Reading a nanobody interface with UPF0235 protein AYK25_04275

The target is AYK25_04275, an archaeal protein of the UPF0235 family. Its site is a patch of beta strands with a short, charged loop at one edge.

Target sequence: MTSFTEAIKESKEGALLYLIVAPRSSQTVFPYKFNQWRKSIEIKVASAAKDNKANTEMIETLARFFQLSSNDVIIVNGEKSKEKIVCLRKVSKEIVIEKLKRFIHE

The binder is a nanobody (VHH), which starts as: QLQLVESGGGLVQAGGSLRLSCTASGFGLTMGWFRQGPGKEREFVASISVLGTKTYYADSVKGRFTISRDNAKNTLYLQMNSLKSEDTAVYYCATSDYYPGEAVSESDFEYWGKGTRVTVSS

Predicted structure:
Amino acid sequence: MTSFTEAIKESKEGALLYLIVAPRSSQTVFPYKFNQWRKSIEIKVASAAKDNKANTEMIETLARFFQLSSNDVIIVNGEKSKEKIVCLRKVSKEIVIEKLKRFIHE
Amino acid sequence: QLQLVESGGGLVQAGGSLRLSCTASGFGLTMGWFRQGPGKEREFVASISVLGTKTYYADSVKGRFTISRDNAKNTLYLQMNSLKSEDTAVYYCATSDYYPGEAVSESDFEYWGKGTRVTVSS
Repeated sequence: MTSFTEAIKESKEGALLYLIVAPRSSQTVFPYKFNQWRKSIEIKVASAAKDNKANTEMIETLARFFQLSSNDVIIVNGEKSKEKIVCLRKVSKEIVIEKLKRFIHE
Repeated sequence: QLQLVESGGGLVQAGGSLRLSCTASGFGLTMGWFRQGPGKEREFVASISVLGTKTYYADSVKGRFTISRDNAKNTLYLQMNSLKSEDTAVYYCATSDYYPGEAVSESDFEYWGKGTRVTVSS
């Protein structure tokens, strides 16, 4: 089944979230939608991609949404790419799915 | 398909050290090293979790080998110290795009490199 849950994988350290980041958006939006082609959840951030500002806004947005410290949101791949993999430390895949399912329009 | 390329193999004297590298064409979840000695079955050497906080080692290499990874470079490493003639083998890098638990069996890994040869002389 091709659903938003394909953007979320379990790991020993926490849930992994596959993201596509759109910088310089008019509003910060997370979650925006599930991209079935990339099997990733889209996030819009207002900041430019320059000087890690978009990454910082993304981390803060995710931390707020999942009720985590920013220190528990770790970019594990794609630091300089719009396609990112983020680990949400100490959060299970099931919890991530529960929080997202009310907001994702497939 | 995720592609894996090992490097760093070679000839080394017993008691010596060698560092193997494995570069992946994309991000792998659990990564590991296996080896196949002459006339033997391929055996588990070591594996490492996504953030590197959990590592697993075969008993034969504990205390001598250290596995590590650099996620920004999609690269896996194996530092091999105190090498013995029994460590002579082709070393294979492996990864999966799912979480298989401890990841100590060949069946836990989906993608494999072609291997790099390590020869430990007396």

Every structure and binding effect described here is computed, and none is measured. Numbering runs sequentially along each chain and follows no antibody scheme.

The target's strands supply Lys9, Glu10, Ser11, Leu16, Tyr18, Ile74, Val76, Asn77, Ile85, Cys87 and Arg89, and its loop supplies Lys12 and Glu13. Each step edits the binder and is compared with the parent, the best design so far.

Binder Leu51 lies against target Glu13, Ile74, Cys87 and Arg89, with a backbone hydrogen bond to Glu13. What does Leu51Asp do? Computed binding goes down sharply, and the parent stays. No reliable pose emerges. Aspartate probably gives up nonpolar packing while bringing a negative charge close to Glu13.

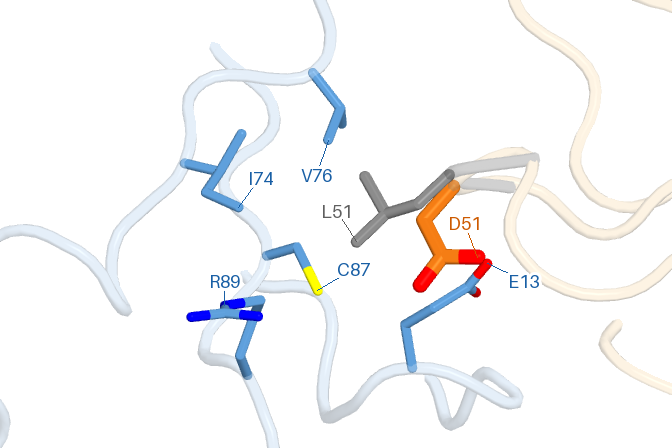
Leu51Asp is overlaid on the parent's pose, with the old side chain gray, the new one orange, and target residues including Glu13, Ile74 and Arg89 blue. In every panel, a dashed line is a polar contact in that particular model; the text counts only contacts that most of the models share.

Binder Gly52 makes a backbone hydrogen bond to target Glu13, and binder Asp97 grazes target Lys9. How does Gly52His + Asp97Gln fare? Computed binding falls a long way, and the pair is dropped. The binder's placement becomes uncertain. Histidine may crowd a turn suited to glycine, though the two edits cannot be separated.

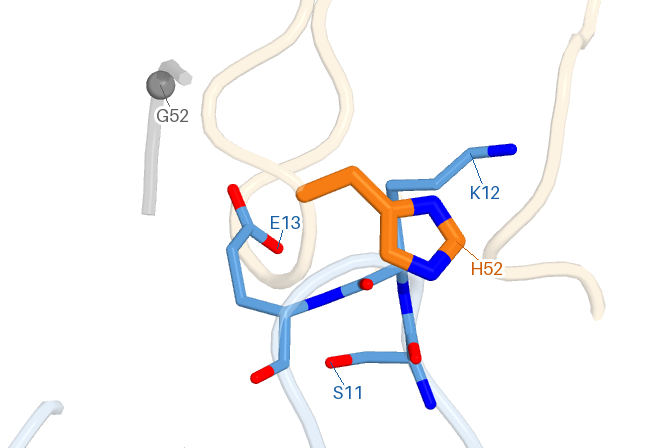
Gly52His is placed on the parent's pose beside target Ser11, Lys12 and Glu13.

Binder Lys54 rests on target Lys12, while binder Ser96 has no lasting contact. What follows from Lys54Gln + Ser96Gly? Computed binding goes up, and this becomes the parent. Gln54 still meets Lys12, and Gly96 has no steady partner. Binder Tyr98 now packs against target Glu10, Ser11 and Lys12, as binder Tyr99 loses its packing on the latter two. Removing a positive charge beside Lys12 may help, and glycine may let its loop resettle, but neither edit can claim the gain alone.

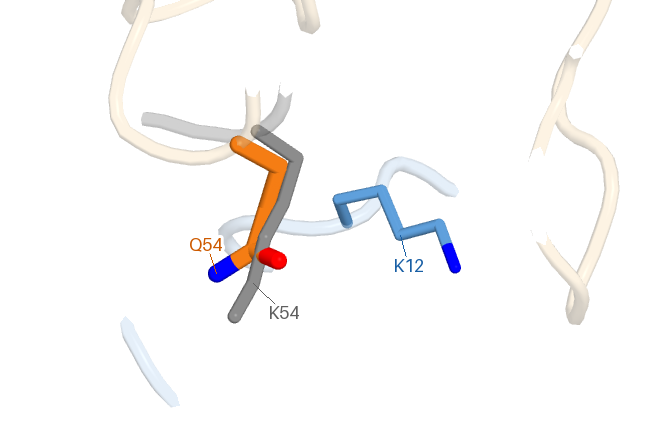
Lys54Gln appears beside target Lys12.

Binder Val50 sits against target Ser11, Leu16 and Val76. Which way does Val50His move things? Computed binding goes far down, so valine stays. There is no dependable pose to inspect, but a larger, polar ring is plausibly a poor match for this mostly nonpolar patch.

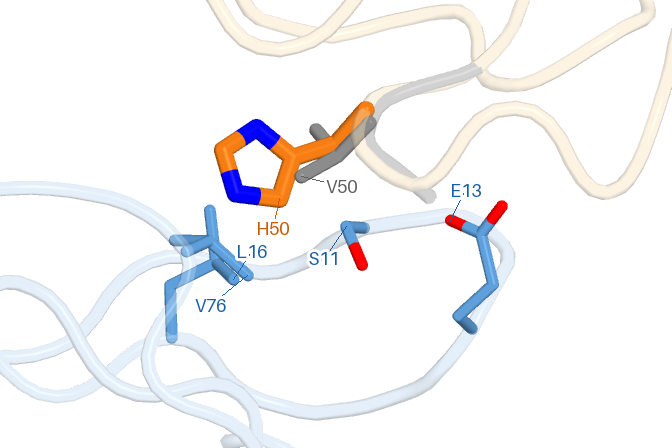
Val50His is laid onto the parent's pose near target Ser11, Leu16 and Val76.

What about Tyr98Leu, which replaces the binder ring lying across target Glu10, Ser11 and Lys12? The drop in computed binding is large, and tyrosine is kept. Leu98 finds no steady contact. Binder Tyr56 gains a hydrogen bond to target Lys12, but binder Ser49 stops packing there, and target Glu13 loses its backbone bond with binder Gly52 and its packing with binder Thr53. The ring seems to help seat the neighboring binder loop too.

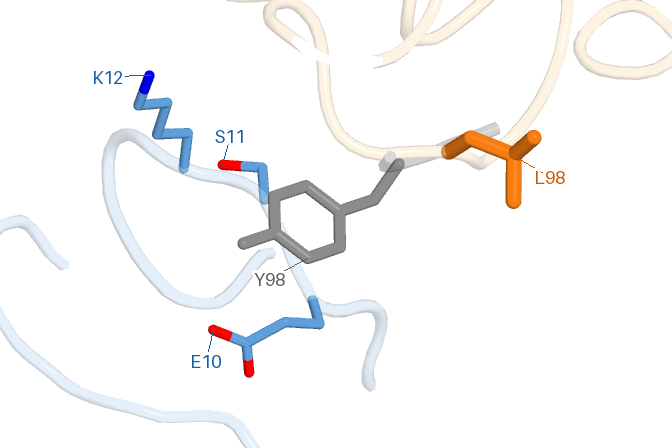
Tyr98Leu is shown with target Glu10, Ser11 and Lys12.

Binder Leu29 only brushes target Lys9, Leu16 and Tyr18. What comes of swapping in its isomer, Leu29Ile? Computed binding goes up, and the edit joins the parent. Ile29 packs against Lys9 and Leu16. Branching closer to the backbone probably puts its nonpolar bulk where these strands can meet it.

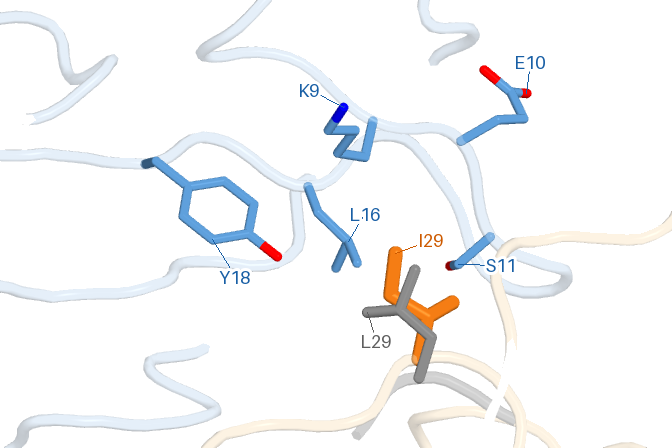
Leu29Ile is shown near target Lys9, Leu16 and Tyr18.

Return to binder Val50, on target Ser11, Leu16 and Val76. What does one extra carbon, Val50Ile, bring? Computed binding goes down, and the parent stands. Ile50 keeps the same neighbors and adds a backbone hydrogen bond to target Glu13, so the contacts do not explain the loss. Space here may simply be tight.

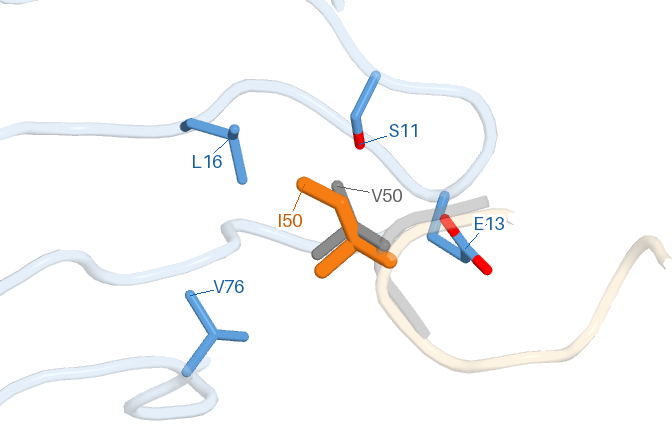
Val50Ile appears among target Ser11, Glu13, Leu16 and Val76.

Binder Ile29 touches target Lys9 and Leu16, binder Thr53 packs and hydrogen bonds with target Glu13, and binder Gly101 has a backbone bond to target Lys12. Where does Ile29Leu + Thr53Ser + Gly101Arg lead? Computed binding drops steeply, and the set is left behind. The pose is unresolved. Leucine undoes an earlier gain and arginine may repel Lys12, but each edit's share is unknown.

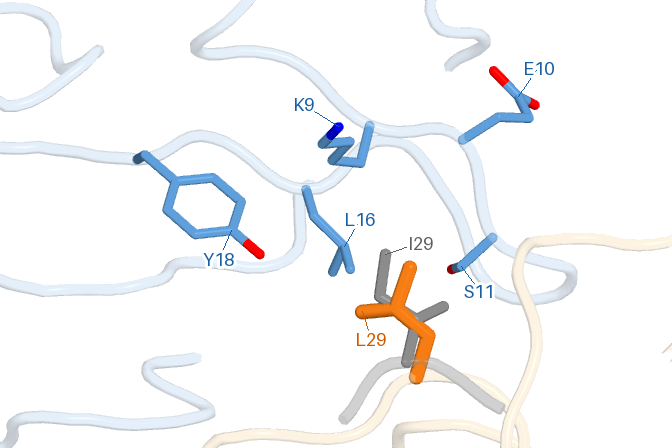
Ile29Leu is drawn with target Lys9, Leu16 and Tyr18.

Binder Ser49 leans on target Lys12 and hydrogen bonds to target Glu13. Between these opposite charges, how does Ser49Asp do? Computed binding goes down heavily, so serine remains. No trustworthy pose results. Aspartate's side chain cannot donate a hydrogen bond as serine's does, and repulsion from Glu13 likely outweighs any attraction to Lys12.

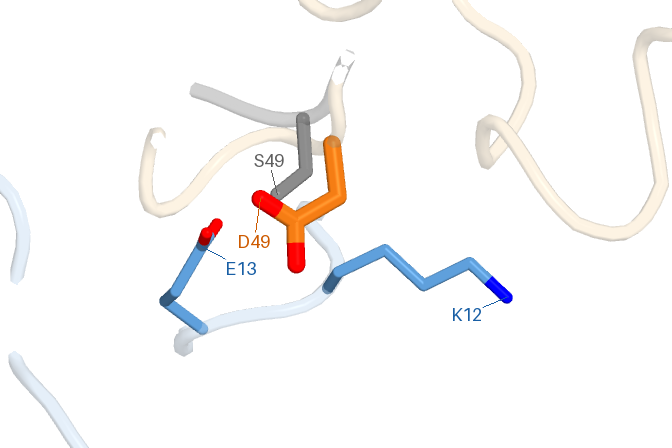
Ser49Asp is superimposed on the parent's pose by target Lys12 and Glu13.

Binder Gln54 packs against target Lys12, which binder Tyr99 now only skims. What is the effect of Gln54Ser + Tyr99Leu? Computed binding holds about level, and the parent is retained. Ser54 still meets Lys12, Leu99 has no stable contact, and binder Pro100 and Gly101 lose their backbone bonds to Lys12. Those bonds and the Tyr99 ring appear dispensable, unless opposing effects cancel.

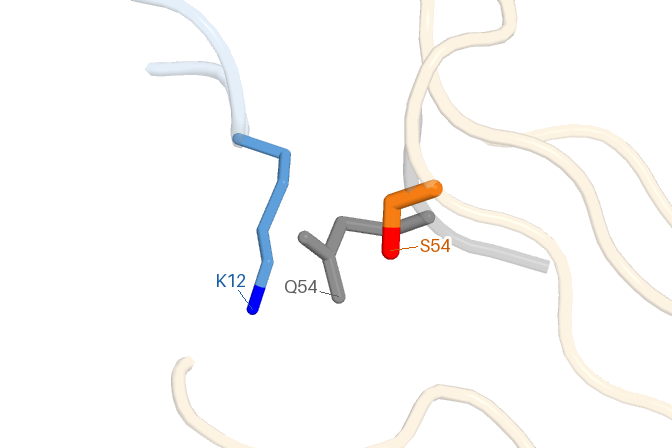
Gln54Ser is shown next to target Lys12.

Binder Ser49 contacts target Lys12 and Glu13, and binder Tyr98 covers target Glu10 through Lys12. What happens with Ser49Ile + Tyr98Asn? Computed binding ends far lower, and neither edit is kept. The model cannot place the binder with confidence. Losing the serine hydroxyl, the broad ring or both could account for it.

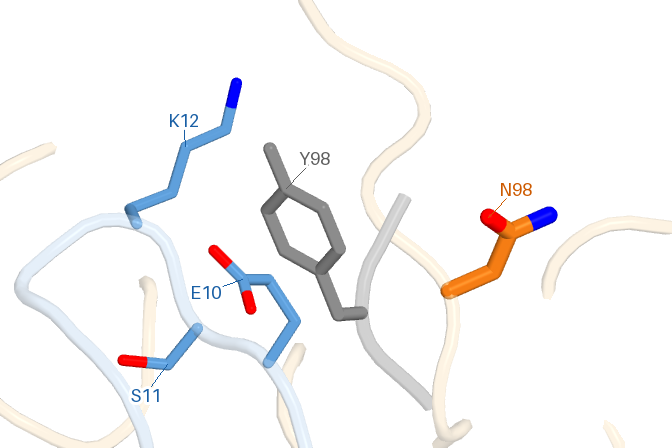
Tyr98Asn is set on the parent's pose near target Glu10, Ser11 and Lys12.

Binder Phe27 lies on target Val76, Asn77 and Ile85, binder Ile29 on target Lys9 and Leu16, and binder Gly52 bonds to target Glu13. What should we expect from Phe27Trp + Ile29Leu + Gly52Ala? Computed binding goes down by a wide margin, leaving the parent in place. No clear pose remains. Each edit is chemically modest, which suggests that exact shape matters at one or more of these positions.

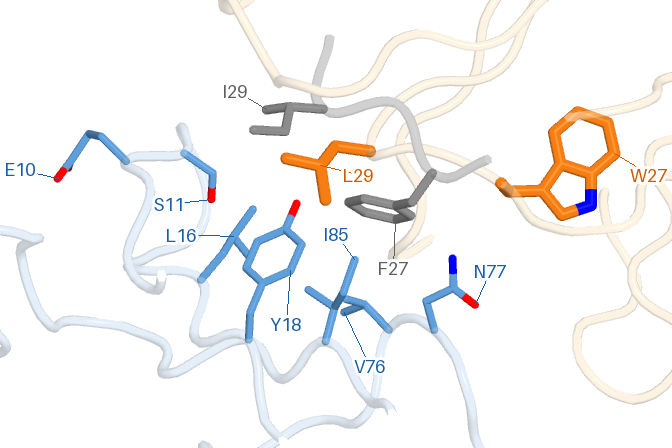
Ile29Leu and Phe27Trp appear with target Leu16, Val76, Asn77 and Ile85.

And Phe27Asp + Ser49Arg, which puts charges where the binder meets target Val76, Asn77 and Ile85 on one side and target Lys12 and Glu13 on the other? Computed binding plunges, and both edits are discarded. With no firm pose, we can only infer that aspartate suits the nonpolar patch badly, that arginine is too bulky for serine's place, or both.

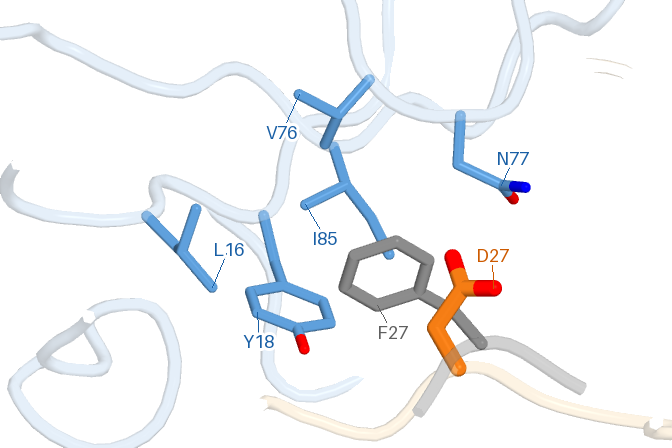
Phe27Asp is overlaid on the parent's pose by target Val76, Asn77 and Ile85.

Binder Leu51 and Gly52 both form backbone bonds to target Glu13, the leucine also packing against it and target Cys87 and Arg89. Binder Tyr98 spans target Glu10 through Lys12. How does Leu51Ile + Gly52Gln + Tyr98His compare? Computed binding is much lower, and the parent carries on. The arrangement is uncertain. The first two edits may distort the turn around Glu13, while histidine offers a smaller ring.

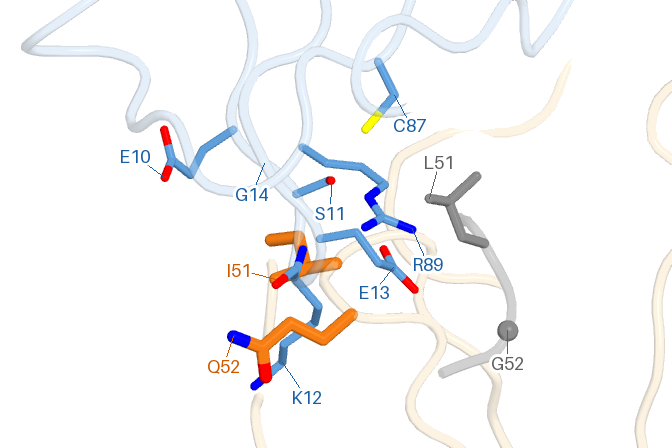
Leu51Ile and Gly52Gln are placed on the parent's pose near target Glu13, Cys87 and Arg89.

Binder Thr53 holds target Glu13 through packing and hydrogen bonds, binder Gln54 rests on target Lys12, and binder Tyr56 just reaches that lysine. What do three serines do, in Thr53Ser + Gln54Ser + Tyr56Ser? Computed binding goes up, and all three pass into the parent. Ser53 and Ser54 keep their predecessors' contacts, Ser56 has no steady one, and binder Pro100 and Gly101 lose their backbone bonds to Lys12. The contacts offer no clear reason for the gain, though smaller side chains may ease crowding.

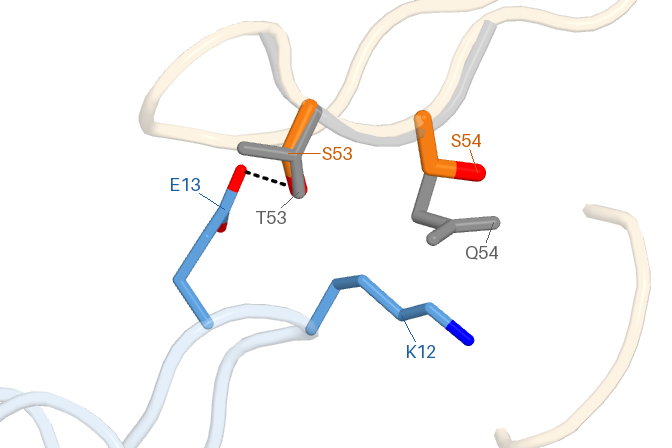
Thr53Ser and Gln54Ser are shown with target Lys12 and Glu13.

Binder Ser54 now lies against target Lys12. What if Ser54Lys restores the starting residue? Computed binding goes down, so serine stays. Lys54 still packs against Lys12, which points to repulsion between like charges as a likely cost. That agrees with the earlier gain when this lysine was replaced as part of a pair.

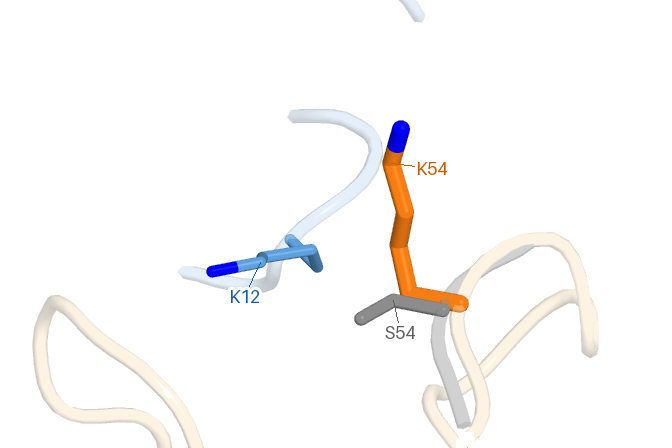
Ser54Lys is drawn beside target Lys12.

Binder Ile29 meets target Lys9 and Leu16, and binder Ser49 meets target Lys12 and Glu13. How does Ile29Leu + Ser49Asn turn out? A large fall in computed binding rules the pair out. No convincing pose is found. Beyond the likely cost of leucine, asparagine may be too large for serine's place, even though it can donate a hydrogen bond.

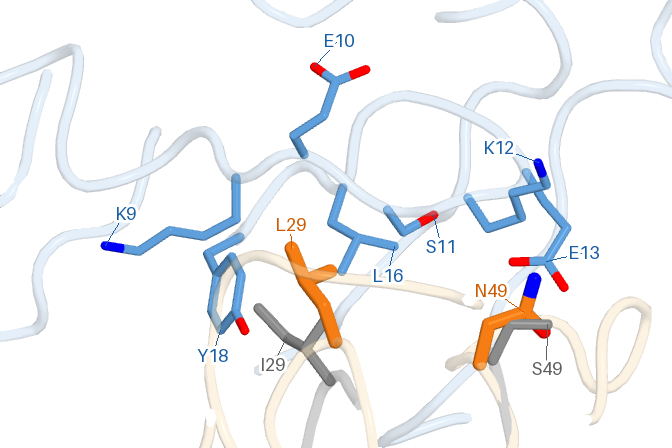
Ile29Leu and Ser49Asn are laid onto the parent's pose with target Lys9, Lys12, Glu13 and Leu16.

What of Ser49Gly + Tyr98Val, which changes the binder hydroxyl bonded to target Glu13 and the binder ring over target Glu10 through Lys12? Computed binding goes down greatly, and the parent is unchanged. The pose is again in doubt. These smaller residues probably leave the target's loop with too little support.

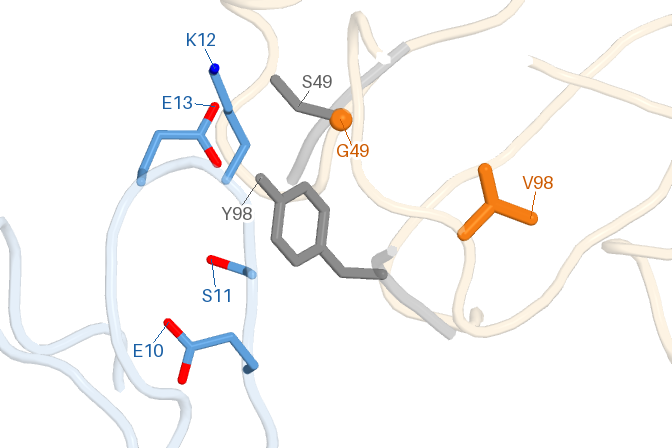
Tyr98Val and Ser49Gly are set on the parent's pose beside target Glu10 through Glu13.

Binder Ile29 packs against target Lys9 and Leu16, binder Ser54 against target Lys12, and binder Gly101 now has no steady partner. What does Ile29Leu + Ser54Thr + Gly101Tyr give? Computed binding sinks far below the parent's, and the edits are set aside. Leu29 keeps only Leu16, Thr54 merely brushes target Glu13, and Tyr101 scarcely reaches Lys12. Thinner packing may explain the loss, though no single edit is isolated.

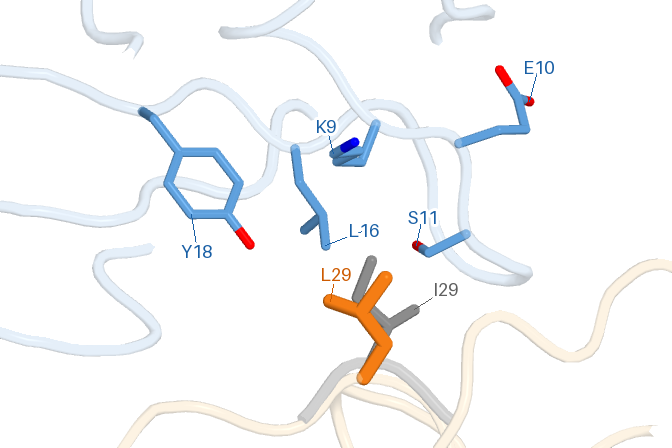
Ile29Leu appears near target Lys9, Leu16 and Tyr18.

The best design overall differs from the start by Leu29Ile + Thr53Ser + Lys54Ser + Tyr56Ser + Ser96Gly. Its computed binding is far above the starting design's, and its interface is predicted with confidence.

Its sequence is: QLQLVESGGGLVQAGGSLRLSCTASGFGITMGWFRQGPGKEREFVASISVLGSSTSYADSVKGRFTISRDNAKNTLYLQMNSLKSEDTAVYYCATGDYYPGEAVSESDFEYWGKGTRVTVSS

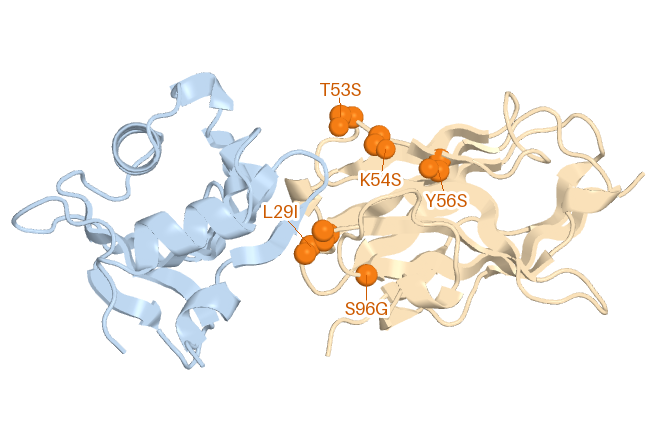
The whole final complex shows the target in pale blue and the binder in pale orange, with side chains that differ from the start as orange spheres.

So what does this target want from a binder? The predictions favor a compact loop at binder positions 49 to 53 that surrounds target Glu13 with hydrogen bonds: small hydroxyl side chains at 49 and 53, valine at 50, leucine at 51 and glycine at 52. On the strands, they favor binder Ile29 against target Lys9 and Leu16, and binder Tyr98 across target Glu10 through Lys12. Binder Phe27 covers target Val76, Asn77 and Ile85, and binder Asn71 and Asn74, never edited, bond to that asparagine. Beside target Lys12, binder position 54 does best with a neutral residue such as serine or glutamine.

The predictions disfavor acidic side chains near target Glu13, lysine facing target Lys12, extra bulk at binder position 50 and loss of the tyrosine at binder position 98. The preferences at binder positions 27, 52 and 53 are less certain, because those residues change only alongside others.